Side-chain substitutions in a minibinder against PilF

The target was the Tfp pilus assembly protein PilF from Alphaproteobacteria, possibly a single domain of it, and the starting design was a 90-residue minibinder. All structures here were predicted, and every binding outcome was computed from their interfaces rather than measured.

Target sequence: MRCRNSLGPIALAAVLAGGHVAAPAHADQTDPRLDSLFAELDDAESYAEGQRIAEKIWSIWYEHEDPQVREIMARGQRAMESRQLAAALAAFDQAVRLDPDYAEAWNKRATIHFMLGNYEKSLADIERVLALAPRHFGALSGRGLCHMKLGNPRKALDAMEKSLAIHPQQPGTRARAEQLRDRLGERDI

Starting design: MAFSIFDLFQLFQKLAAGGASLEEIFEEILEYIDKQGDDTPEERKFVKKIFKKSDDPDELEKFFKKLDKFDIIAEFNGDSSDDFEKVLKK

The two are predicted to dock like this:
């Protein structure tokens, strides 16, 4: 067995045969396409421009090289659209088990948990999303929602402001942040 | 919006399945909004517009289904949100 500082042709072939070390099966926070898109998103001056850029970012987040994971994610998405929340949860649970480093699978499961009223479970999954993809503005908005439901308005506002700092063109998140600011300002009087 | 459109849709479905009249559903939705602590005249005006669009529970359910992509949950999930006023015009 050769040590790591002596990478011969056999050791290099074993690395190539044993798995993919250089590239993940999906886009992650280091994907080179993302930095320019996030810069564009920060500079977006209209809702339409912001949505177009955000859709490109989310398209990259949703990519996965494994056809089995892609099919499971599509199944979960169809179940959500049909309001079959138990089936959607089962699909996204399978997706996170197949690839625990696939942040978007965690975010979909977090969304389903929120829709079921399981706010603490939704937060746990959101923490996984943000560990894998710190700029995930959807998960930051979701963190804000969960904290609102759990009665933590200051934590809710903090999460929503972080989401808006990344993606300012989110009318639902912006409206909730404004209401929380007013509520917290009234308490100081 | 001080509340999720999805929360209103779930409340509507629960009450309708329980046999509540449209008037009872309307009163319960307004009570829900008031309990959120963030209620404003615009949210109450929005709810009144919804119930003025139809007194038919099936039409109200269809209307709420159109709105389920409209709010902060859509932003959480990565769905495209329609502008609130555009949805009301449909």
């Amino acid at each position: 067995m050769r040590c790591r500082n002596s990478l011969g042709p056999i050791a290099l072939a074993a690395v190539l045969a044993g798995g993919h070390v250089a590239a993940p099966a999906h886009a992650d926070q280091t994907d080179p396409r993302l930095d320019s898109l996030f810069a564009e998103l920060d500079d977006a001056e209209s809702y339409a421009e912001g949505q177009r850029i955000a859709e490109k970012i989310w398209s990259i987040w949703y990519e996965h090289e494994d056809p089995q994971v892609r099919e499971i994610m599509a199944r979960g998405q169809r179940a959500m659209e049909s309001r079959q929340l138990a089936a959607a949860l089962a699909a996204f649970d399978q997706a996170v088990r197949l690839d625990p480093d696939y942040a978007e699978a965690w975010n979909k499961r977090a969304t389903i948990h929120f829709m079921l009223g399981n706010y603490e479970k939704s937060l746990a999954d959101i923490e996984r999303v943000l560990a894998l993809a710190p700029r995930h503005f959807g998960a930051l908005s979701g963190r804000g929602l969960c904290h609102m439901k759990l009665g933590n308005p200051r934590k809710a506002l903090d999460a929503m402001e972080k989401s808006l700092a990344i993606h300012p063109q989110q009318p639902g998140t912006r409206a909730r942040a404004e209401q929380l600011r007013d509520r917290l300002g009234e308490r100081d009087i | 919006m001080a509340f999720s459109i999805f929360d209103l849709f779930q409340l509507f479905q629960k009450l309708a399945a329980g046999g509540a009249s449209l008037e009872e559903i309307f009163e319960e939705i307004l009570e829900y909004i008031d309990k959120q602590g963030d209620d404003t005249p615009e949210e109450r005006k929005f709810v009144k517009k919804i119930f003025k669009k139809s007194d038919d529970p099936d039409e109200l359910e269809k209307f709420f289904k159109k709105l389920d992509k409209f709010d902060i949950i859509a932003e959480f999930n990565g769905d495209s949100s329609d502008d609130f006023e555009k949805v009301l015009k449909k």

The design met the target through its fourth helix. Binder Ile72 lay against target Ser141, Leu145, Met160, Gly172, Thr173 and Arg176, while binder Ile73 touched target Phe114 and binder Glu75 hydrogen-bonded to target Gly172 and Thr173. Binder Phe76 sat in a largely nonpolar pocket formed by target Asn107, Ala110, Thr111, Phe114, Ile126 and Gly142, and binder Asn77 hydrogen-bonded to target Lys108.

Each candidate was made from, and compared with, the best design so far, called the parent sequence. Substituted residues always belong to the binder.

1. The first candidate carried p.Phe3Met, at a loop position with no lasting target contact. Computed binding stayed about the same, and the parent sequence was kept. The candidate could not be placed reliably on the target, so any contacts of Met3 were unknown.

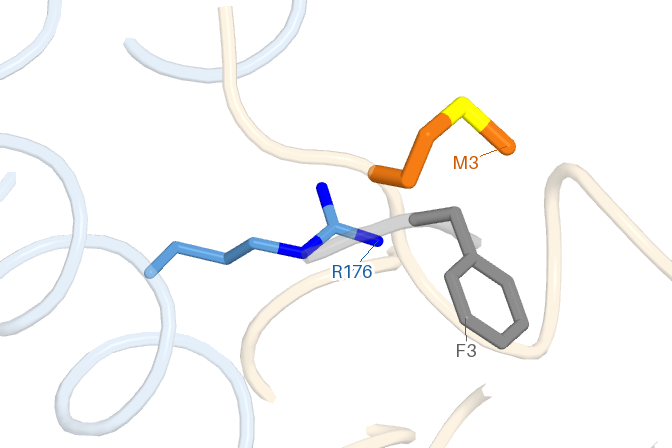
The p.Phe3Met variant is laid onto the parent's pose near target Arg176, with the old side chain gray, the new one orange and the target blue. Only one of the repeated predictions is pictured each time, with dashes for its possible hydrogen bonds; a bond that most other predictions lack is treated as absent in the text.

2. In p.Lys65Gln + p.Gly78Trp, the helix 4 lysine had made no regular target contact, and the loop glycine had grazed target Trp58. Computed binding went down, and no dependable pose emerged. A bulky ring replacing a flexible glycine just past the binding helix may have been hard to fit, but neither substitution was tested alone.

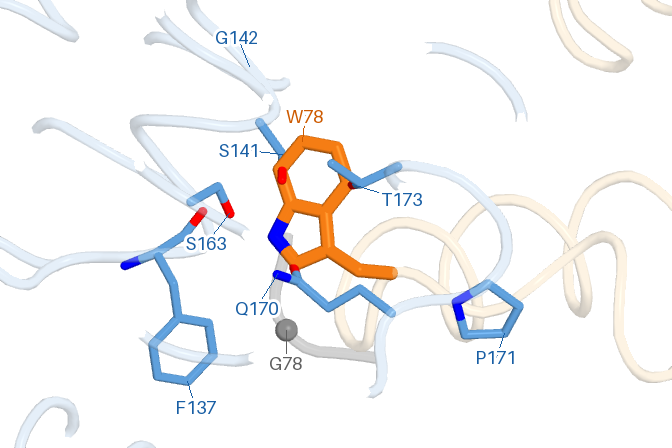
Overlaid on the parent's pose, p.Gly78Trp appears with target residues including Phe137, Ser141 and Gln170.

3. The pair p.Asp38Met + p.Phe76Asp changed a loop residue outside the interface and the ring occupying the pocket by target Thr111, Phe114 and Ile126. This lowered computed binding and left the binder's position uncertain. Burying a carboxylate among nonpolar groups is costly, which made Asp76 the likelier cause, though Met38 could have contributed.

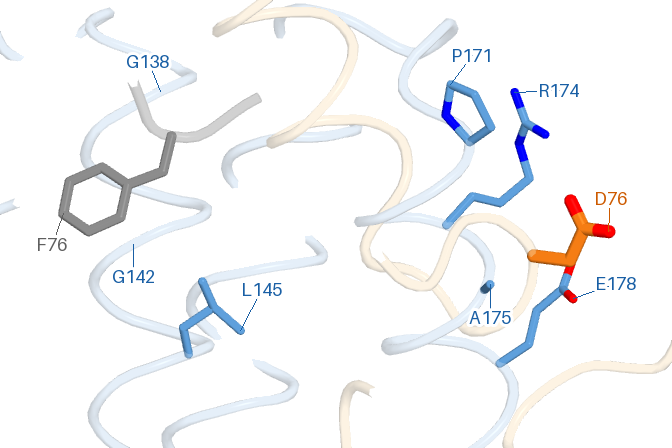
The p.Phe76Asp substitution is superimposed on the earlier pose, with target Gly138, Gly142 and Leu145 among the residues drawn.

4. With p.Met1Ser, the binder's first residue changed; the methionine had no consistent partner on the target. There was no appreciable change in computed binding, and the starting design remained the parent sequence. Ser1 also found no partner, although the pose shifted and binder Phe70 gained a backbone hydrogen bond to target Gly172.

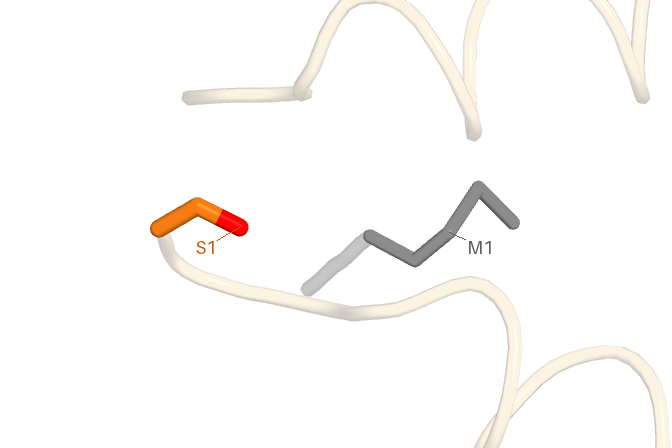
The site of p.Met1Ser is shown with the old binder laid onto the new pose and no target residue close enough to draw.

5. The next candidate combined p.Ala2Gly + p.Ile72Thr + p.Gly78Lys. Ala2 had no settled contact, Ile72 covered the patch around target Leu145, Met160 and Thr173, and Gly78 brushed target Trp58. Computed binding fell, and the complex was not modelled with confidence. The smaller, more polar threonine may have covered that patch less well, but its effect could not be separated from the others.

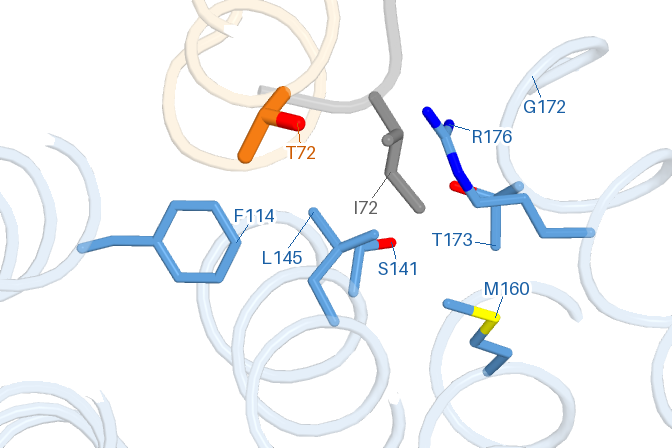
A close-up of p.Ile72Thr includes target Leu145, Met160, Thr173 and Arg176.

6. The substitution p.Glu75Ile replaced a helix 4 glutamate that touched target Gln170 and hydrogen-bonded to the backbone of target Gly172 and Thr173, as well as to the threonine's side chain. Computed binding went up, and this candidate became the parent sequence. In a shifted pose, Ile75 rested against target Ser141, Leu145, Gly172 and Arg176. Binder Ile72 moved from that patch to target Phe114, binder Phe76 reached target Leu145, and binder Asp71 formed a salt bridge with target Arg176. Nonpolar packing and the new seating apparently outweighed hydrogen bonds that had required a charged group to shed water.

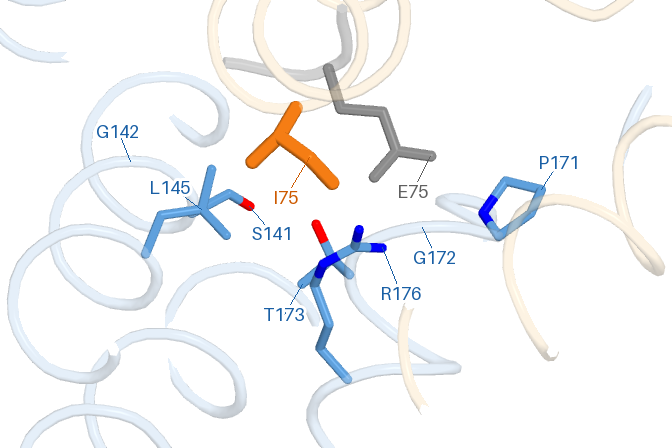
Target Ser141, Leu145, Gly172, Thr173 and Arg176 are drawn around p.Glu75Ile.

7. In p.Ile72Gly + p.Phe76Arg, the isoleucine had been leaning on target Phe114, and the phenylalanine filling the pocket that now included target Leu145. Computed binding dropped sharply, with no trustworthy pose to inspect. Glycine removes a side chain and tends to destabilize helices, while arginine would bring charge into a nonpolar site, so either could have been responsible.

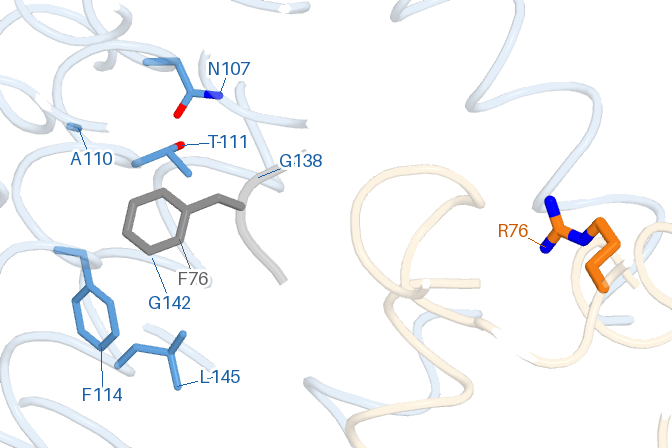
Laid onto the parent's pose, p.Phe76Arg is seen with target Asn107, Thr111, Phe114 and Leu145.

8. On its own, p.Phe76Ile exchanged the ring lying among target Ala110, Thr111, Phe114, Ile126, Gly142 and Leu145 for an aliphatic group. The result was a large fall in computed binding, and the candidate's placement was unresolved. Hydrophobicity alone was evidently insufficient: isoleucine is shorter and branches next to the backbone, so it may have fitted the pocket poorly.

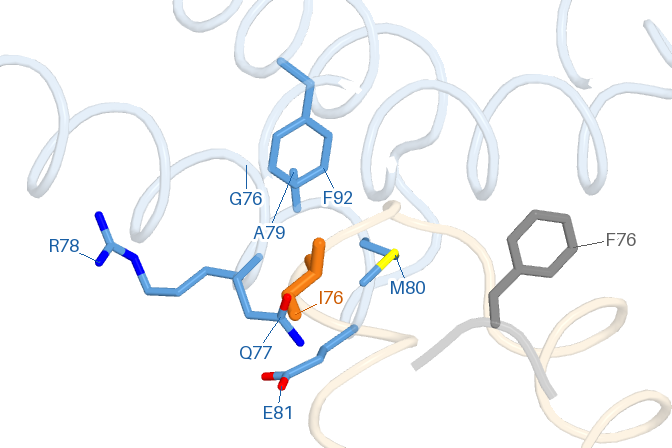
An overlay of p.Phe76Ile on the earlier pose includes target Gln77, Met80 and Phe92.

9. The candidate p.Asp39Asn + p.Ile72Glu altered a loop aspartate with no stable target contact and the isoleucine beside target Phe114. Computed binding rose greatly, and both substitutions entered the parent sequence. Glu72 lay along target Phe114 and Leu145 and formed a salt bridge with target Lys149, whereas Asn39 stayed out of the interface. Binder Ile73 gained contact with target Thr111, and binder Asp7 came near the like charge of target Glu178. Glutamate probably suited this site by offering methylene groups to the nonpolar surface and a charged tip to the lysine, although this candidate did not isolate it.

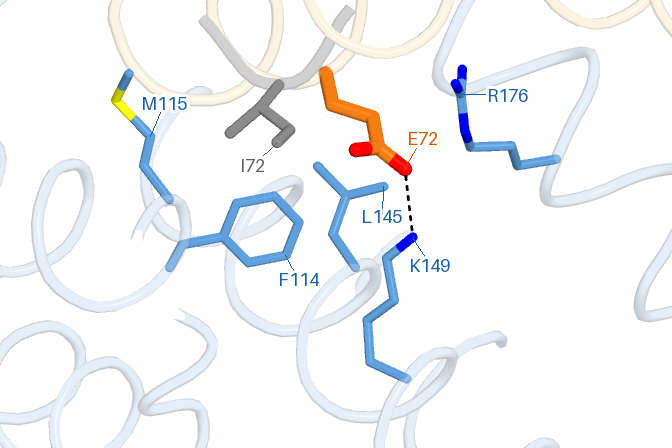
The view of p.Ile72Glu shows target Phe114, Met115, Leu145, Lys149 and Arg176.

10. Adjacent residues changed in p.Ile75Phe + p.Phe76Tyr. Ile75 had touched target Ser141, Leu145 and Gly172, while Phe76 extended toward target Ala110 and Ile126. Computed binding went down steeply, and the prediction gave no reliable arrangement. A ring at 75 may have crowded its patch, or the tyrosine hydroxyl may have lacked room or a partner in the pocket.

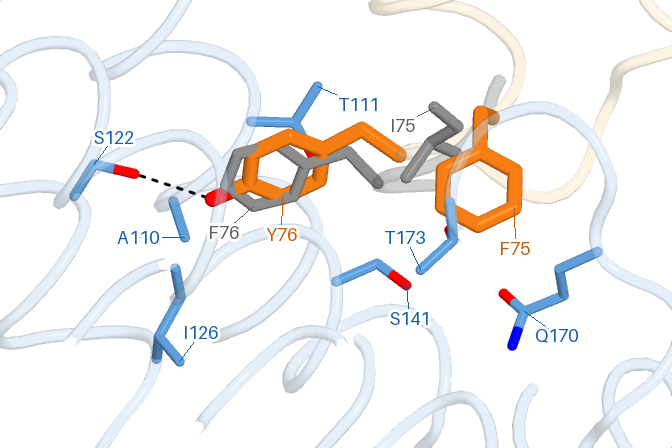
Both p.Ile75Phe and p.Phe76Tyr are shown, with target residues including Ala110, Ser122, Ile126 and Ser141.

11. In helix 1, p.Phe6Glu replaced a ring that rested on target Ala175, Arg176 and Gln179. A large loss of computed binding followed, even though Glu6 made a salt bridge with target Arg176 and a hydrogen bond to target Gln179. Elsewhere, binder Ile75 and Ser80 gained contacts with target Arg176 and Tyr47, respectively, and binder Ile73 left target Thr111. Exposed polar interactions compete with water, and they probably could not replace the ring's broad coverage.

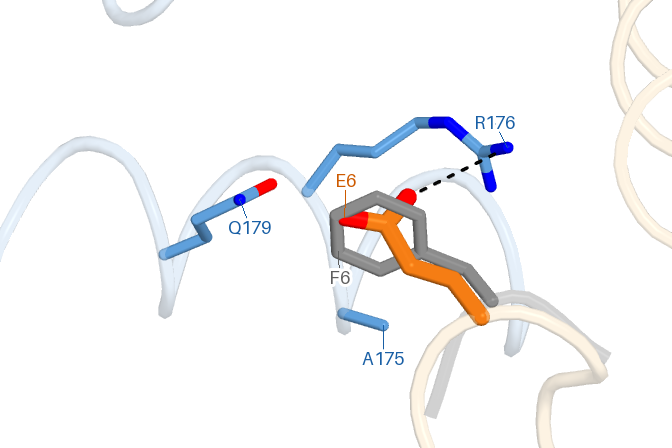
Target Ala175, Arg176 and Gln179 appear beside p.Phe6Glu.

12. The substitution p.Glu72Ala shortened the residue that lay along target Phe114 and Leu145 and paired with target Lys149. Computed binding fell far below that of the parent sequence. Ala72 still touched the nonpolar residues, but the salt bridge was gone, supporting the inference that this charge pair mattered. Binder Ile73 also lost target Thr111, and binder Asp7 moved away from target Glu178.

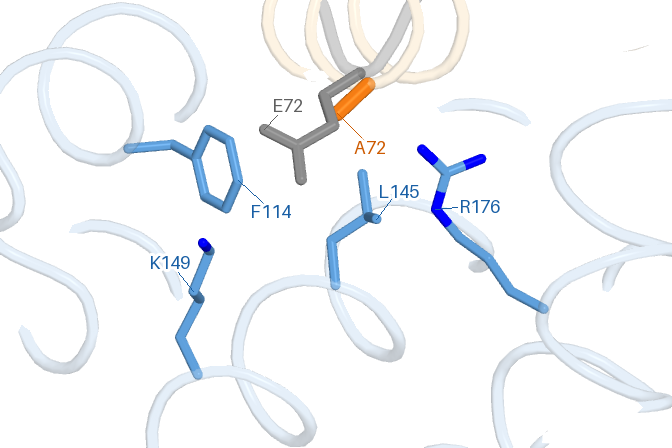
The p.Glu72Ala site is drawn with target Phe114, Leu145, Lys149 and Arg176.

13. In p.Ser4Arg + p.Phe70Gln, the loop serine had touched target Pro171, and the helix 4 phenylalanine had no persistent contact. Computed binding held roughly level, so neither substitution was carried forward. Arg4 kept target Pro171, reached target Ala175 and formed a salt bridge with target Glu178, while Gln70 remained unengaged. Binder Ile75 gained target Arg176 as binder Ile73 lost target Thr111. The new salt bridge may have repaid little more than the cost of ordering a flexible side chain on a loop.

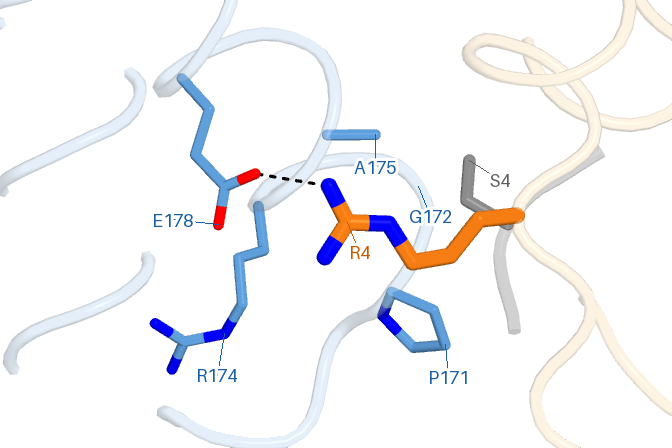
Around p.Ser4Arg, the target residues drawn include Pro171, Ala175 and Glu178.

14. The combination p.Asp71Glu + p.Phe76Met + p.Asn77Val lay entirely in helix 4. Asp71 had paired with target Arg176, Phe76 had filled the pocket by target Phe114, and Asn77 had hydrogen-bonded to target Lys108. Computed binding went up, making this the parent sequence. Glu71 kept the salt bridge, and Val77 traded the hydrogen bond for contact with target Thr111. Met76 retained the backbone hydrogen bond to target Asn107 and touched target Thr111, Phe114, Gly142 and Leu145, but no longer Ala110 or Ile126. Unbranched, flexible methionine may have adapted where isoleucine could not, but the contacts did not reveal which substitution produced the gain.

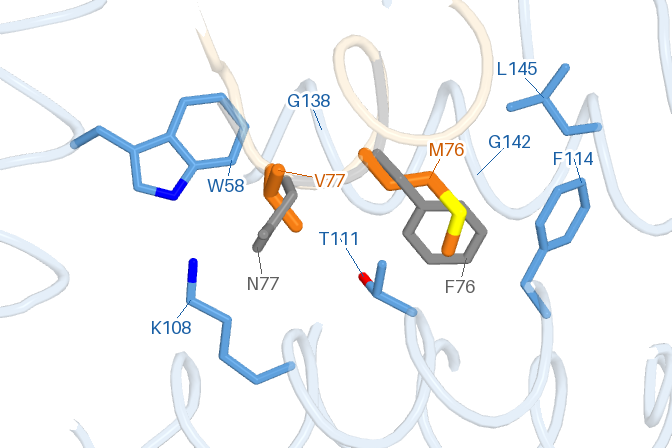
The substitutions p.Phe76Met and p.Asn77Val appear with target Lys108, Thr111, Phe114 and Leu145.

15. Another candidate carried p.Phe6Ser + p.Ile75His + p.Asp79Asn. Phe6 had covered target Ala175, Arg176 and Gln179, Ile75 had met target Ser141, Leu145 and Gly172, and Asp79 had skimmed target Gln51. Together they sent computed binding far down. Ser6 only hydrogen-bonded to target Gln179, His75 kept only target Gly172, hydrogen-bonding to its backbone, and Asn79 remained marginal. Lost nonpolar packing was the likely cause, consistent with p.Phe6Glu, though each substitution's share was unknown.

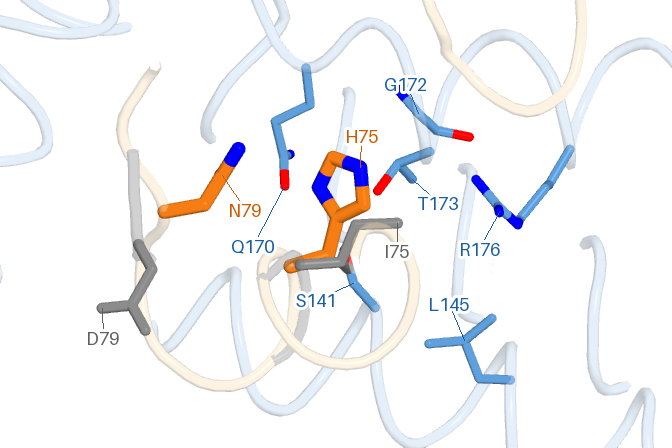
A close-up of p.Ile75His and p.Asp79Asn includes target Ser141, Leu145, Gly172 and Arg176.

16. The substitution p.Met1Ser recurred, now in a parent sequence whose Met1 backbone hydrogen-bonded to target Tyr47. Computed binding was essentially unchanged, and methionine stayed. Ser1 made only glancing contact with target Tyr47 and Pro171, suggesting that this terminal residue contributed little in either setting.

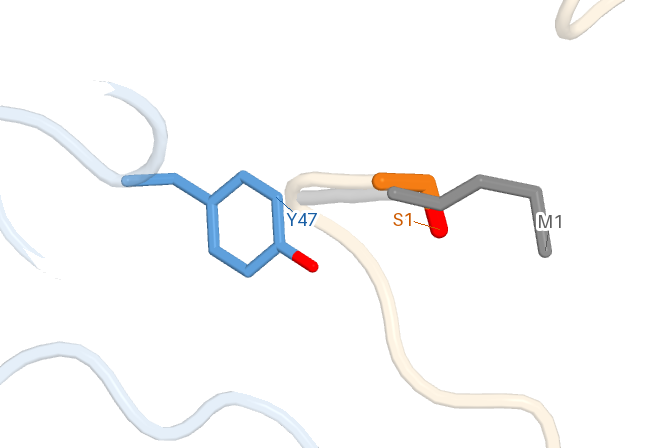
Target Tyr47 is shown next to p.Met1Ser.

The best design overall was candidate 14, which carried p.Asp39Asn + p.Asp71Glu + p.Ile72Glu + p.Glu75Ile + p.Phe76Met + p.Asn77Val. Its computed binding was far above that of the starting design, and its interface was predicted with confidence.

Final design: MAFSIFDLFQLFQKLAAGGASLEEIFEEILEYIDKQGDNTPEERKFVKKIFKKSDDPDELEKFFKKLDKFEEIAIMVGDSSDDFEKVLKK

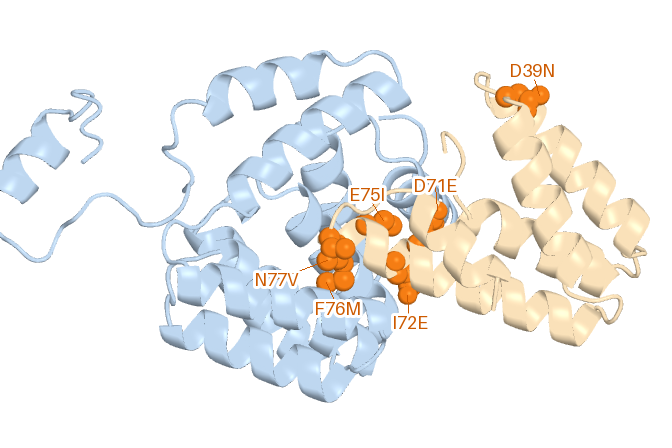
The whole final complex shows the target in pale blue, the binder in pale orange and the side chains that differ from the start as orange spheres.

Against this target, the predictions favored a helix with a nonpolar center and acidic flanks. Binder position 76 needed a hydrophobic side chain of suitable shape, phenylalanine or methionine, for the pocket by target Thr111, Phe114 and Gly142. Isoleucine at binder position 75 suited target Ser141 and Leu145, and phenylalanine at binder position 6 covered target Ala175, Arg176 and Gln179. Binder Ile73 and Val77 added packing around target Thr111, though neither was tested alone. On the flanks, the best-supported charge pair joined binder Glu72 to target Lys149, while binder Asp68 and Glu71 engaged target Arg176.

The predictions argued against polar replacements at binder positions 6 and 75, isoleucine at 76, and trimming Glu72 to alanine. Charged residues or tyrosine at 76, phenylalanine at 75 and large residues at 78 also fared poorly, though only in combinations. Substitutions tried at positions 1, 3 and 4 made little difference, and new polar contacts were not predicted to compensate for stripping away the nonpolar ones that carried the interface.